Researcher: The target is a DUF2511 domain-containing protein from Pseudomonas: MRFCLMFPAVLALAGCGGEGGVTVSHAEYGEKWPFTVEKVELACQDGPPSALAKTEDGKLYALNGSARSKASQNGWLDGRLISKPNPELPGTTMDYSEISARAMKLCPSYAG

The starting nanobody, numbered sequentially along its chain: QVQLQESGGGLVQAGGSLRLSCAAAGRTFSIFEMGWFRQAPGKEREFVGTMLWSDGSTYYADSVKGRFIISRDNAKNTVYLQMNSLKPEDTAVYYCAADLPSFLDDDPYGYWGQGTQVTVSS

Folding the sequences together gives this model.
Amino acid sequence: MRFCLMFPAVLALAGCGGEGGVTVSHAEYGEKWPFTVEKVELACQDGPPSALAKTEDGKLYALNGSARSKASQNGWLDGRLISKPNPELPGTTMDYSEISARAMKLCPSYAG
Amino acid sequence: QVQLQESGGGLVQAGGSLRLSCAAAGRTFSIFEMGWFRQAPGKEREFVGTMLWSDGSTYYADSVKGRFIISRDNAKNTVYLQMNSLKPEDTAVYYCAADLPSFLDDDPYGYWGQGTQVTVSS
Repeated sequence: MRFCLMFPAVLALAGCGGEGGVTVSHAEYGEKWPFTVEKVELACQDGPPSALAKTEDGKLYALNGSARSKASQNGWLDGRLISKPNPELPGTTMDYSEISARAMKLCPSYAG
Repeated sequence: QVQLQESGGGLVQAGGSLRLSCAAAGRTFSIFEMGWFRQAPGKEREFVGTMLWSDGSTYYADSVKGRFIISRDNAKNTVYLQMNSLKPEDTAVYYCAADLPSFLDDDPYGYWGQGTQVTVSS
């Protein structure tokens, strides 16, 4: 069937992909991988820009202050719950700031 | 840890301008994002705007877009909120906050200044 019934990929190529869809994984980051899960899909919700990680079970985890501030209202969990502790600095997690920045860039309002 | 101190608040007539400063001391290299918030009497704290520390990108609440500008001076570890075309509804205590996501803390942003009062008279 040649009609647009079956090709979400064509729709994505036409720029309908929206705010999410970037997957990051342990394989990509190696020893710098900061999460207790093997992969997450990055997303961003504007108003204010809220960096999110979606796990395979569909739960969304807040990666920045704005996301954590909105988490209760949106049913999001705190991203530190899926973050590895940093054994060299007790009371901290492995650094996930680079991943948070990648997620922030998915918001249309981000000027970078 | 990071210590934040706001300054520059005061009384200004509607239509006027005011510039707030937030000086940061301590672990400024760990900051991911700096935000400005405000709280009017009897209201919940409201987001005003934010700056991503790595590249200076900014975002503003709709109520202040086009009137407020966030900037910074890296040499002074200071972030600014330039407030133009002020309205009486901008009257509030203004806070700056810093997000350091690798640090385990109960507060979403983790670090807050003490606040500075802005009063806009008609």

Modeller: All structures and binding outcomes here are computed, not measured.

Researcher: The first candidate has L to V at position 104 and P to V at 108. L104 rests against target R80 and G91 to T93, and P108 against R68 and S69. Is binding lost?

Modeller: Yes, predicted binding declines sharply. V104 only grazes target G91, V108 stops nestling against R68, and the binder shifts. Valine may fit either site poorly.

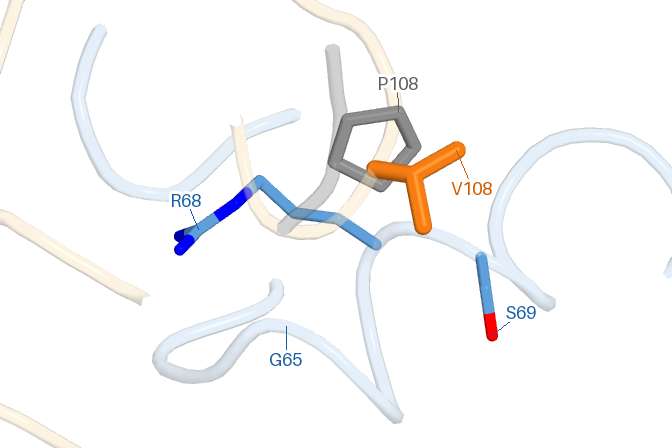
P to V at 108 near target G65, R68 and S69, with the old side chain gray, the new orange and the target blue. Throughout, dashed lines are the polar contacts of just the one model drawn; the text goes by what most predictions agree on, which may be fewer bonds.

Researcher: Next is P to Y at 101, where proline touches target Y96. Does this variant lose affinity?

Modeller: Yes, predicted affinity falls. Tyrosine hydrogen-bonds to target D95 and S97, but binder F32, L52 and Y59 each lose a contact. Its bulk may unsettle the fit elsewhere.

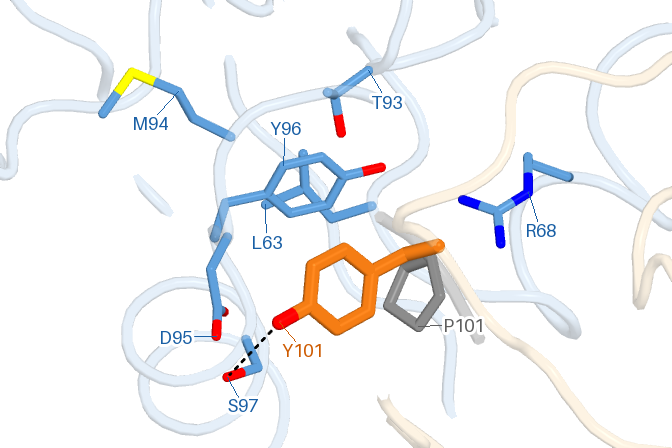
P to Y at 101, with target D95, Y96 and S97.

Researcher: Take F to T at 103 and Y to W at 109. F103 touches target T92 and R80, while Y109 lies against G65 and hydrogen-bonds to S66. Is binding unchanged?

Modeller: No, predicted binding goes up, making this the current lead. T103 keeps a backbone bond to target R80 and adds G91, while W109 stays on G65. Glycine leaves room for a broad ring, though either mutation could be responsible.

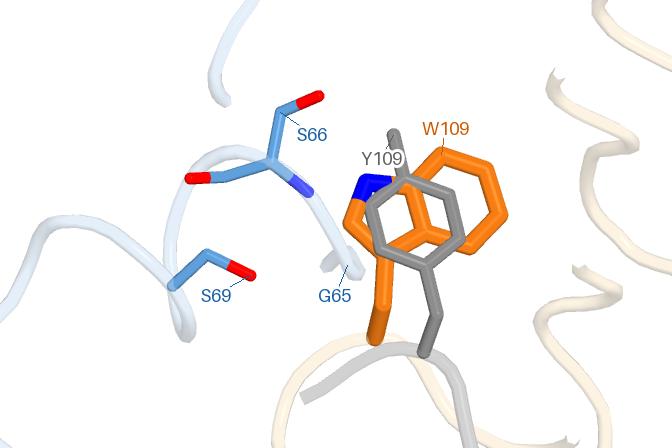
Y to W at 109, with target G65, S66 and S69.

Researcher: Binder S102 hydrogen-bonds to target R80 and the T93 backbone. Which binds more tightly, S to G at 102 or the current lead?

Modeller: Neither; the predictions look equivalent, so the lead stays. Glycine keeps the backbone bond to target T93, suggesting the serine hydroxyl is dispensable.

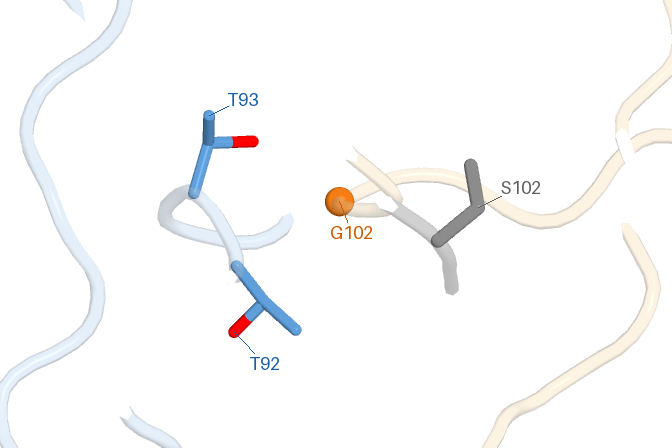
S to G at 102 near target T92 and T93, with the old binder laid onto the new pose.

Researcher: Consider F to W at 29, F to T at 32 and D to Q at 55. F29 touches target L89, F32 meets N64, S97, S100 and A101, and D55 salt-bridges K105. Good idea or bad?

Modeller: Bad; predicted binding drops steeply, and the binder repositions. W29 retains target L89, but T32 keeps only S97, and Q55 hydrogen-bonds to Y110 instead. Lost nonpolar surface and lost charge could both contribute.

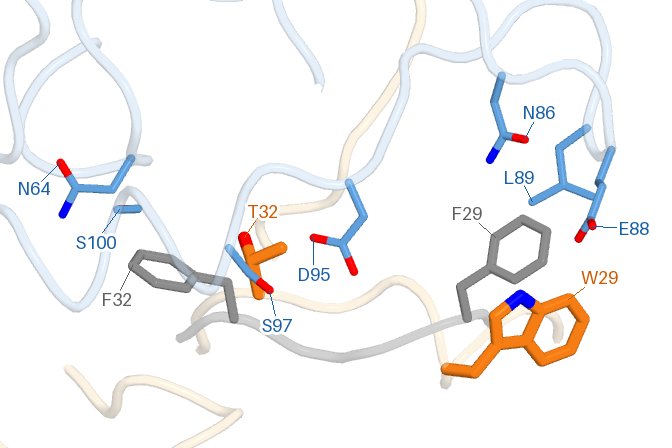
F to T at 32 and F to W at 29, with target N64, L89, S97 and S100.

Researcher: Try Y to R at 59, P to S at 101 and D to S at 106. Y59 covers target G47 to P49, S109 and Y110, P101 touches T92, and D106 grazes R80. Is binding better?

Modeller: No, it is predicted to be much worse. R59 bonds to target S109 but abandons G47 and P48, and both serines make little contact. Losing a ring against the target's prolines is one plausible cause.

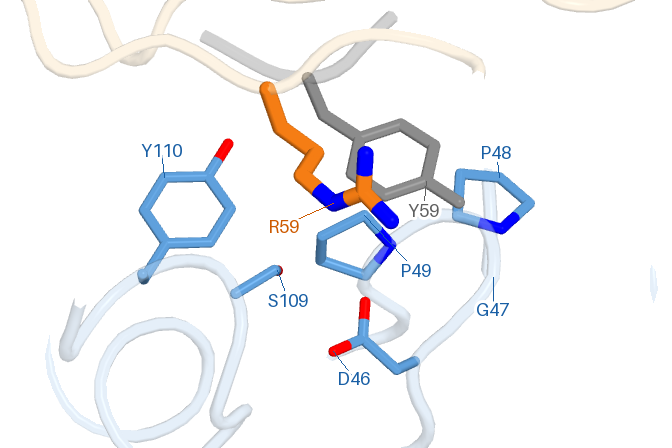
Y to R at 59, with target G47, P48, P49, S109 and Y110.

Researcher: Binder T103 touches target G91 and T92, and its backbone bonds to R80. Is binding lost with T to W at 103?

Modeller: No, it's preserved in the prediction, and the lead stands. Tryptophan keeps target T92 and the R80 bond, which needs no particular side chain.

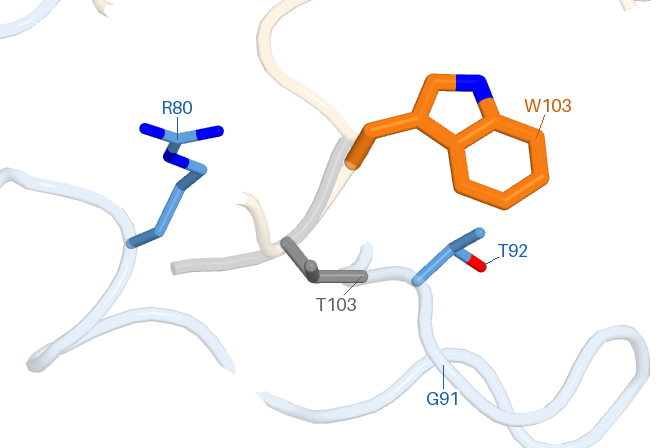
T to W at 103, with target R80, G91 and T92.

Researcher: Now P to A at 101 and S to Y at 102, where proline touches target T92 and serine bonds to R80 and T93. Does affinity fall?

Modeller: No, predicted affinity holds, without displacing the lead. A101 bonds to the target Y96 backbone, and Y102 keeps the T93 backbone bond. Main-chain pairing may be what counts here.

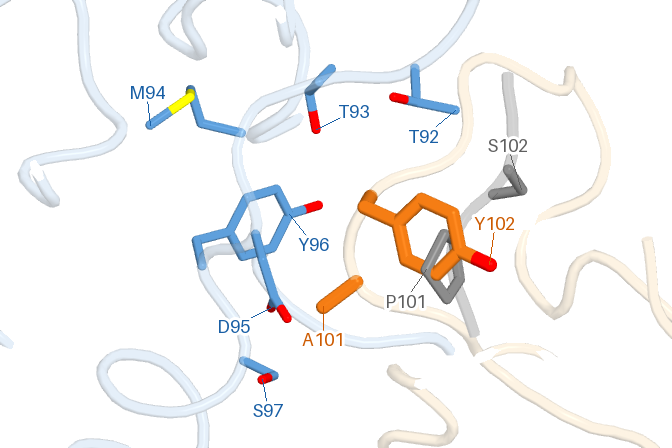
P to A at 101 and S to Y at 102 near target T92 to S97, with the old binder laid onto the new pose.

Researcher: Next come Y to F at 59, S to F at 102 and T to I at 103. Y59 spans target G47 to P49, S109 and Y110, while S102 and T103 meet R80 and the G91 to T93 stretch. Is binding unchanged?

Modeller: Yes, unchanged as modelled, so the lead remains. F59 keeps everything but target Y110, and the backbone bonds to T93 and R80 survive. The hydroxyl at 59 seems optional.

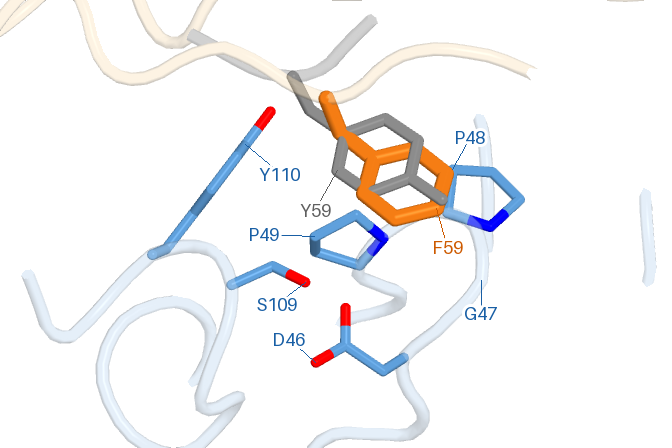
Y to F at 59, with target G47, P48, P49, S109 and Y110.

Researcher: Compare the lead with S to G at 102, L to P at 104 and D to T at 105. S102 bonds to target R80 and T93, L104 touches D78, R80 and L81, and D105 has no stable partner. Which binds more tightly?

Modeller: The variant, by prediction, and it becomes the current lead. P104 only brushes the target, T105's backbone takes over bonding R80 from T103, and P101 gains target Y96 and S97. Glycine alone was neutral, so the other mutations probably contribute, perhaps by reshaping this CDR3 loop.

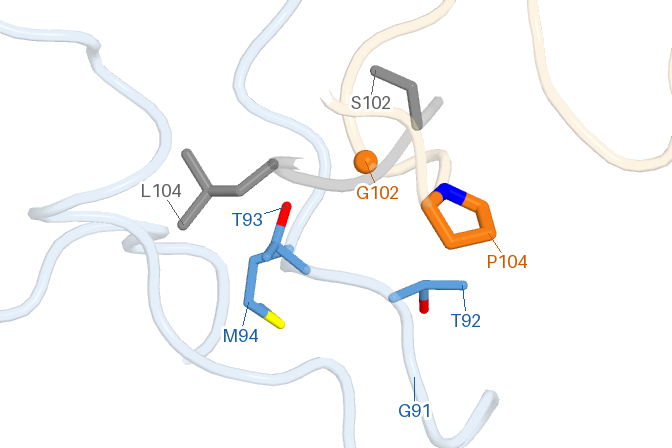
S to G at 102 and L to P at 104 near target G91 to M94, with the old binder laid onto the new pose.

Researcher: G102 bonds to the target T93 backbone, and P104 skims G91 and T92. Are G to D at 102 and P to R at 104 a good idea?

Modeller: No, predicted binding drops. Both touch target T92, but the T93 bond disappears. Replacing glycine and proline may disturb the loop's shape.

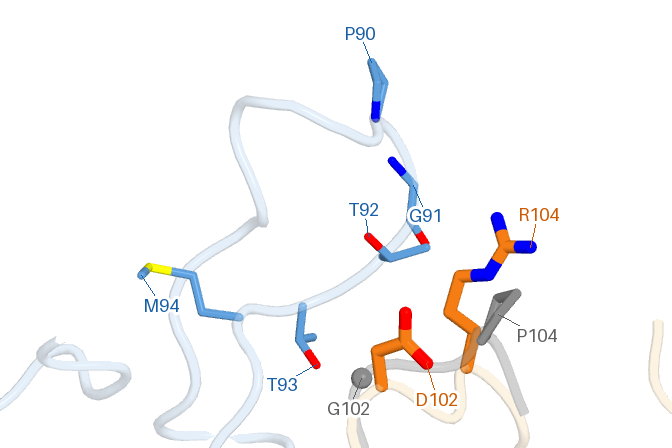
G to D at 102 and P to R at 104, with target P90 to M94.

Researcher: Is binding better with T to S at 50 and D to S at 107? T50 hydrogen-bonds to target Y110, and D107's backbone to R80.

Modeller: No, the prediction is about the same, and the lead is kept. S50 still offers a hydroxyl to target Y110, while S107 only skims R80, apparently at little cost.

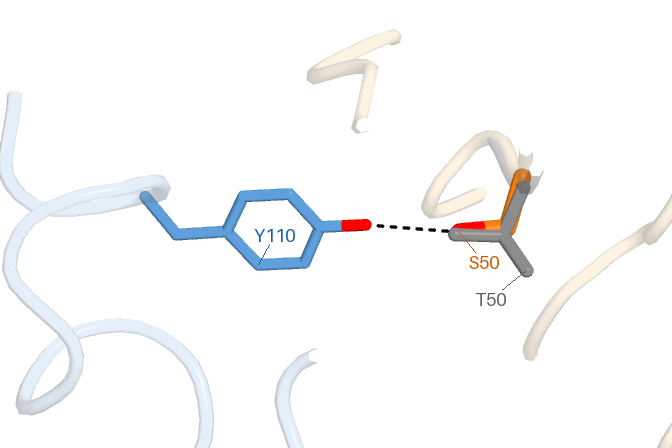
T to S at 50, with target Y110.

Researcher: Binder F32 touches target N64, S97, S100, A101 and M104. Is binding lost with F to I at 32?

Modeller: No, predicted binding improves, giving a new lead. Isoleucine settles against target Y96, S97 and S100. Binder S30 now bonds to target D95, and E33 to the G65 backbone, although G102 loses T93. A smaller hydrophobic residue may let CDR1 seat better.

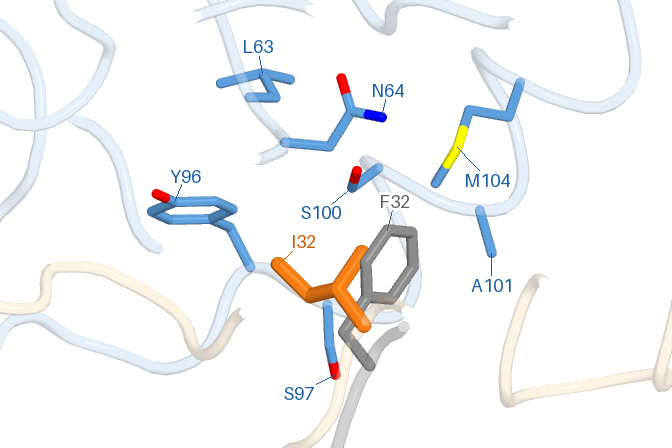
F to I at 32, with target N64, Y96, S97, S100, A101 and M104.

Researcher: With Y to N at 59, replacing the ring over target G47 to P49, S109 and Y110, does the binder lose affinity?

Modeller: Yes, the predicted loss is large. Asparagine bonds to target S109 but leaves G47 and P48, as arginine did. This single mutation suggests that the proline patch wants an aromatic face.

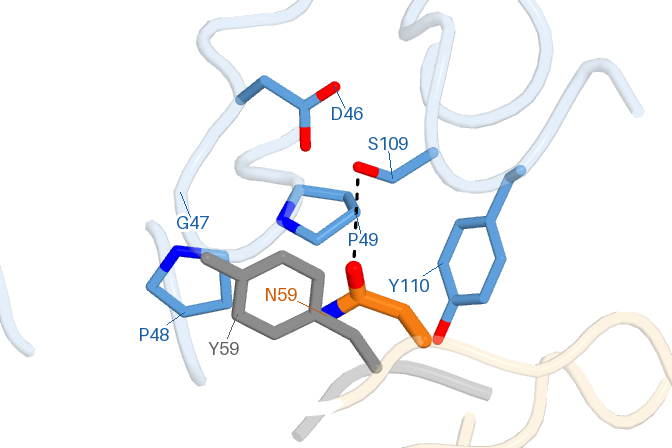
Y to N at 59, with target G47, P48, P49, S109 and Y110.

Researcher: Take I to F at 32 and W to G at 109. I32 touches target Y96, S97 and S100, while W109 lies on G65 and bonds to its backbone and S69. Is binding unchanged?

Modeller: No, predicted binding goes far down. F32 loses target S100, and G109 merely grazes R68. Undoing the isoleucine gain probably explains part, and removing the tryptophan ring the rest.

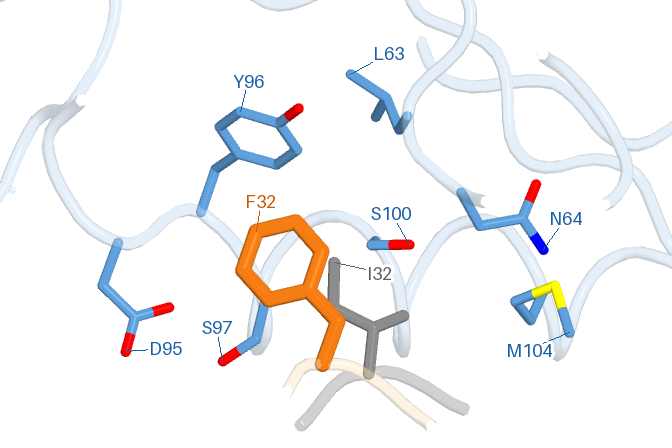
I to F at 32, with target Y96, S97 and S100.

Researcher: Compare the lead with E to F at 33, D to I at 55 and S to R at 57. E33 hydrogen-bonds to target N64, G65 and S66, while D55 and S57 engage K105. Which binds more tightly?

Modeller: The lead, by a wide predicted margin. F33 reaches target P48, P49 and M104 but cannot replace those hydrogen bonds. I55 and R57 leave K105 for Y110 and S109. Stripping these polar partners is the likely cost.

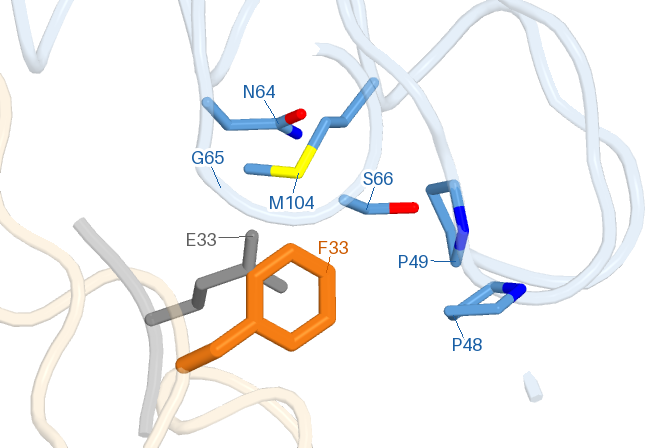
E to F at 33, with target P48, P49, N64, G65, S66 and M104.

Researcher: What about F to S at 29, P to G at 101 and T to D at 105? F29 has no lasting contact, P101 rests against target D95 to S97, and T105's backbone bonds to R80. Good idea or bad?

Modeller: Bad; predicted binding falls sharply. S29 stays unengaged and D105 keeps its bond, but G101 hardly reaches its neighbours and binder E33 loses its bonds to target S66. Glycine may loosen the loop, though no mutation is isolated.

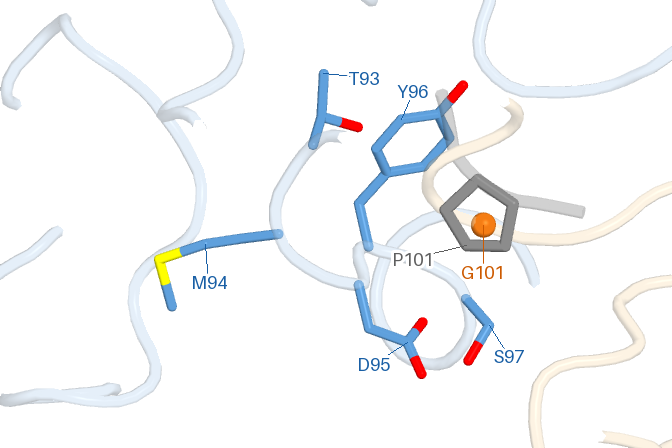
P to G at 101, with target D95, Y96 and S97.

Researcher: Which design is best overall?

Modeller: The current lead, with a confidently modelled interface and far better predicted binding than the start. It carries I32, G102, T103, P104, T105 and W109: QVQLQESGGGLVQAGGSLRLSCAAAGRTFSIIEMGWFRQAPGKEREFVGTMLWSDGSTYYADSVKGRFIISRDNAKNTVYLQMNSLKPEDTAVYYCAADLPGTPTDDPWGYWGQGTQVTVSS

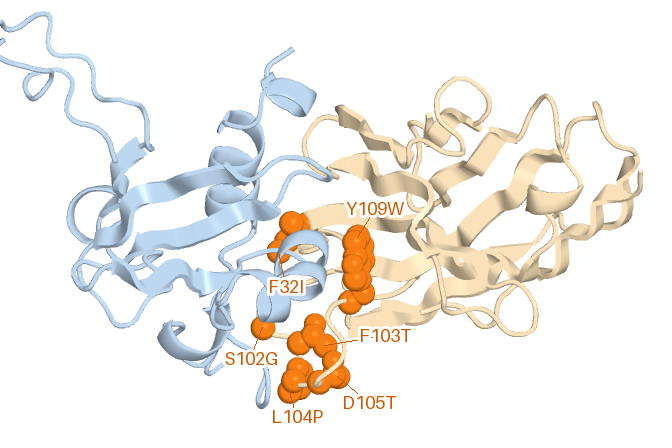
The final complex, with the target pale blue, the binder pale orange and side chains differing from the start as orange spheres.

Researcher: What does this target want from a binder?

Modeller: The predictions favor an aromatic ring at binder position 59 over target G47 to P49, and isoleucine over phenylalanine at 32, beside target Y96, S97 and S100. Less directly, they support tryptophan at 109 against target G65, E33 bonding to target N64 through S66, and D55 paired with target K105. Binder D99 salt-bridges target R68, but is never varied.

In CDR3, they favor a compact proline or alanine at 101, with the G102, T103, P104, T105 stretch presenting its backbone to target R80. Positions 102 and 103 tolerate varied sizes in an earlier lead.

They disfavor asparagine at 59 and tyrosine at 101, despite the new hydrogen bonds each makes. Combined mutations also warn against removing the ring at 109, losing the acids at 33 and 55, or putting charges at 102 and 104.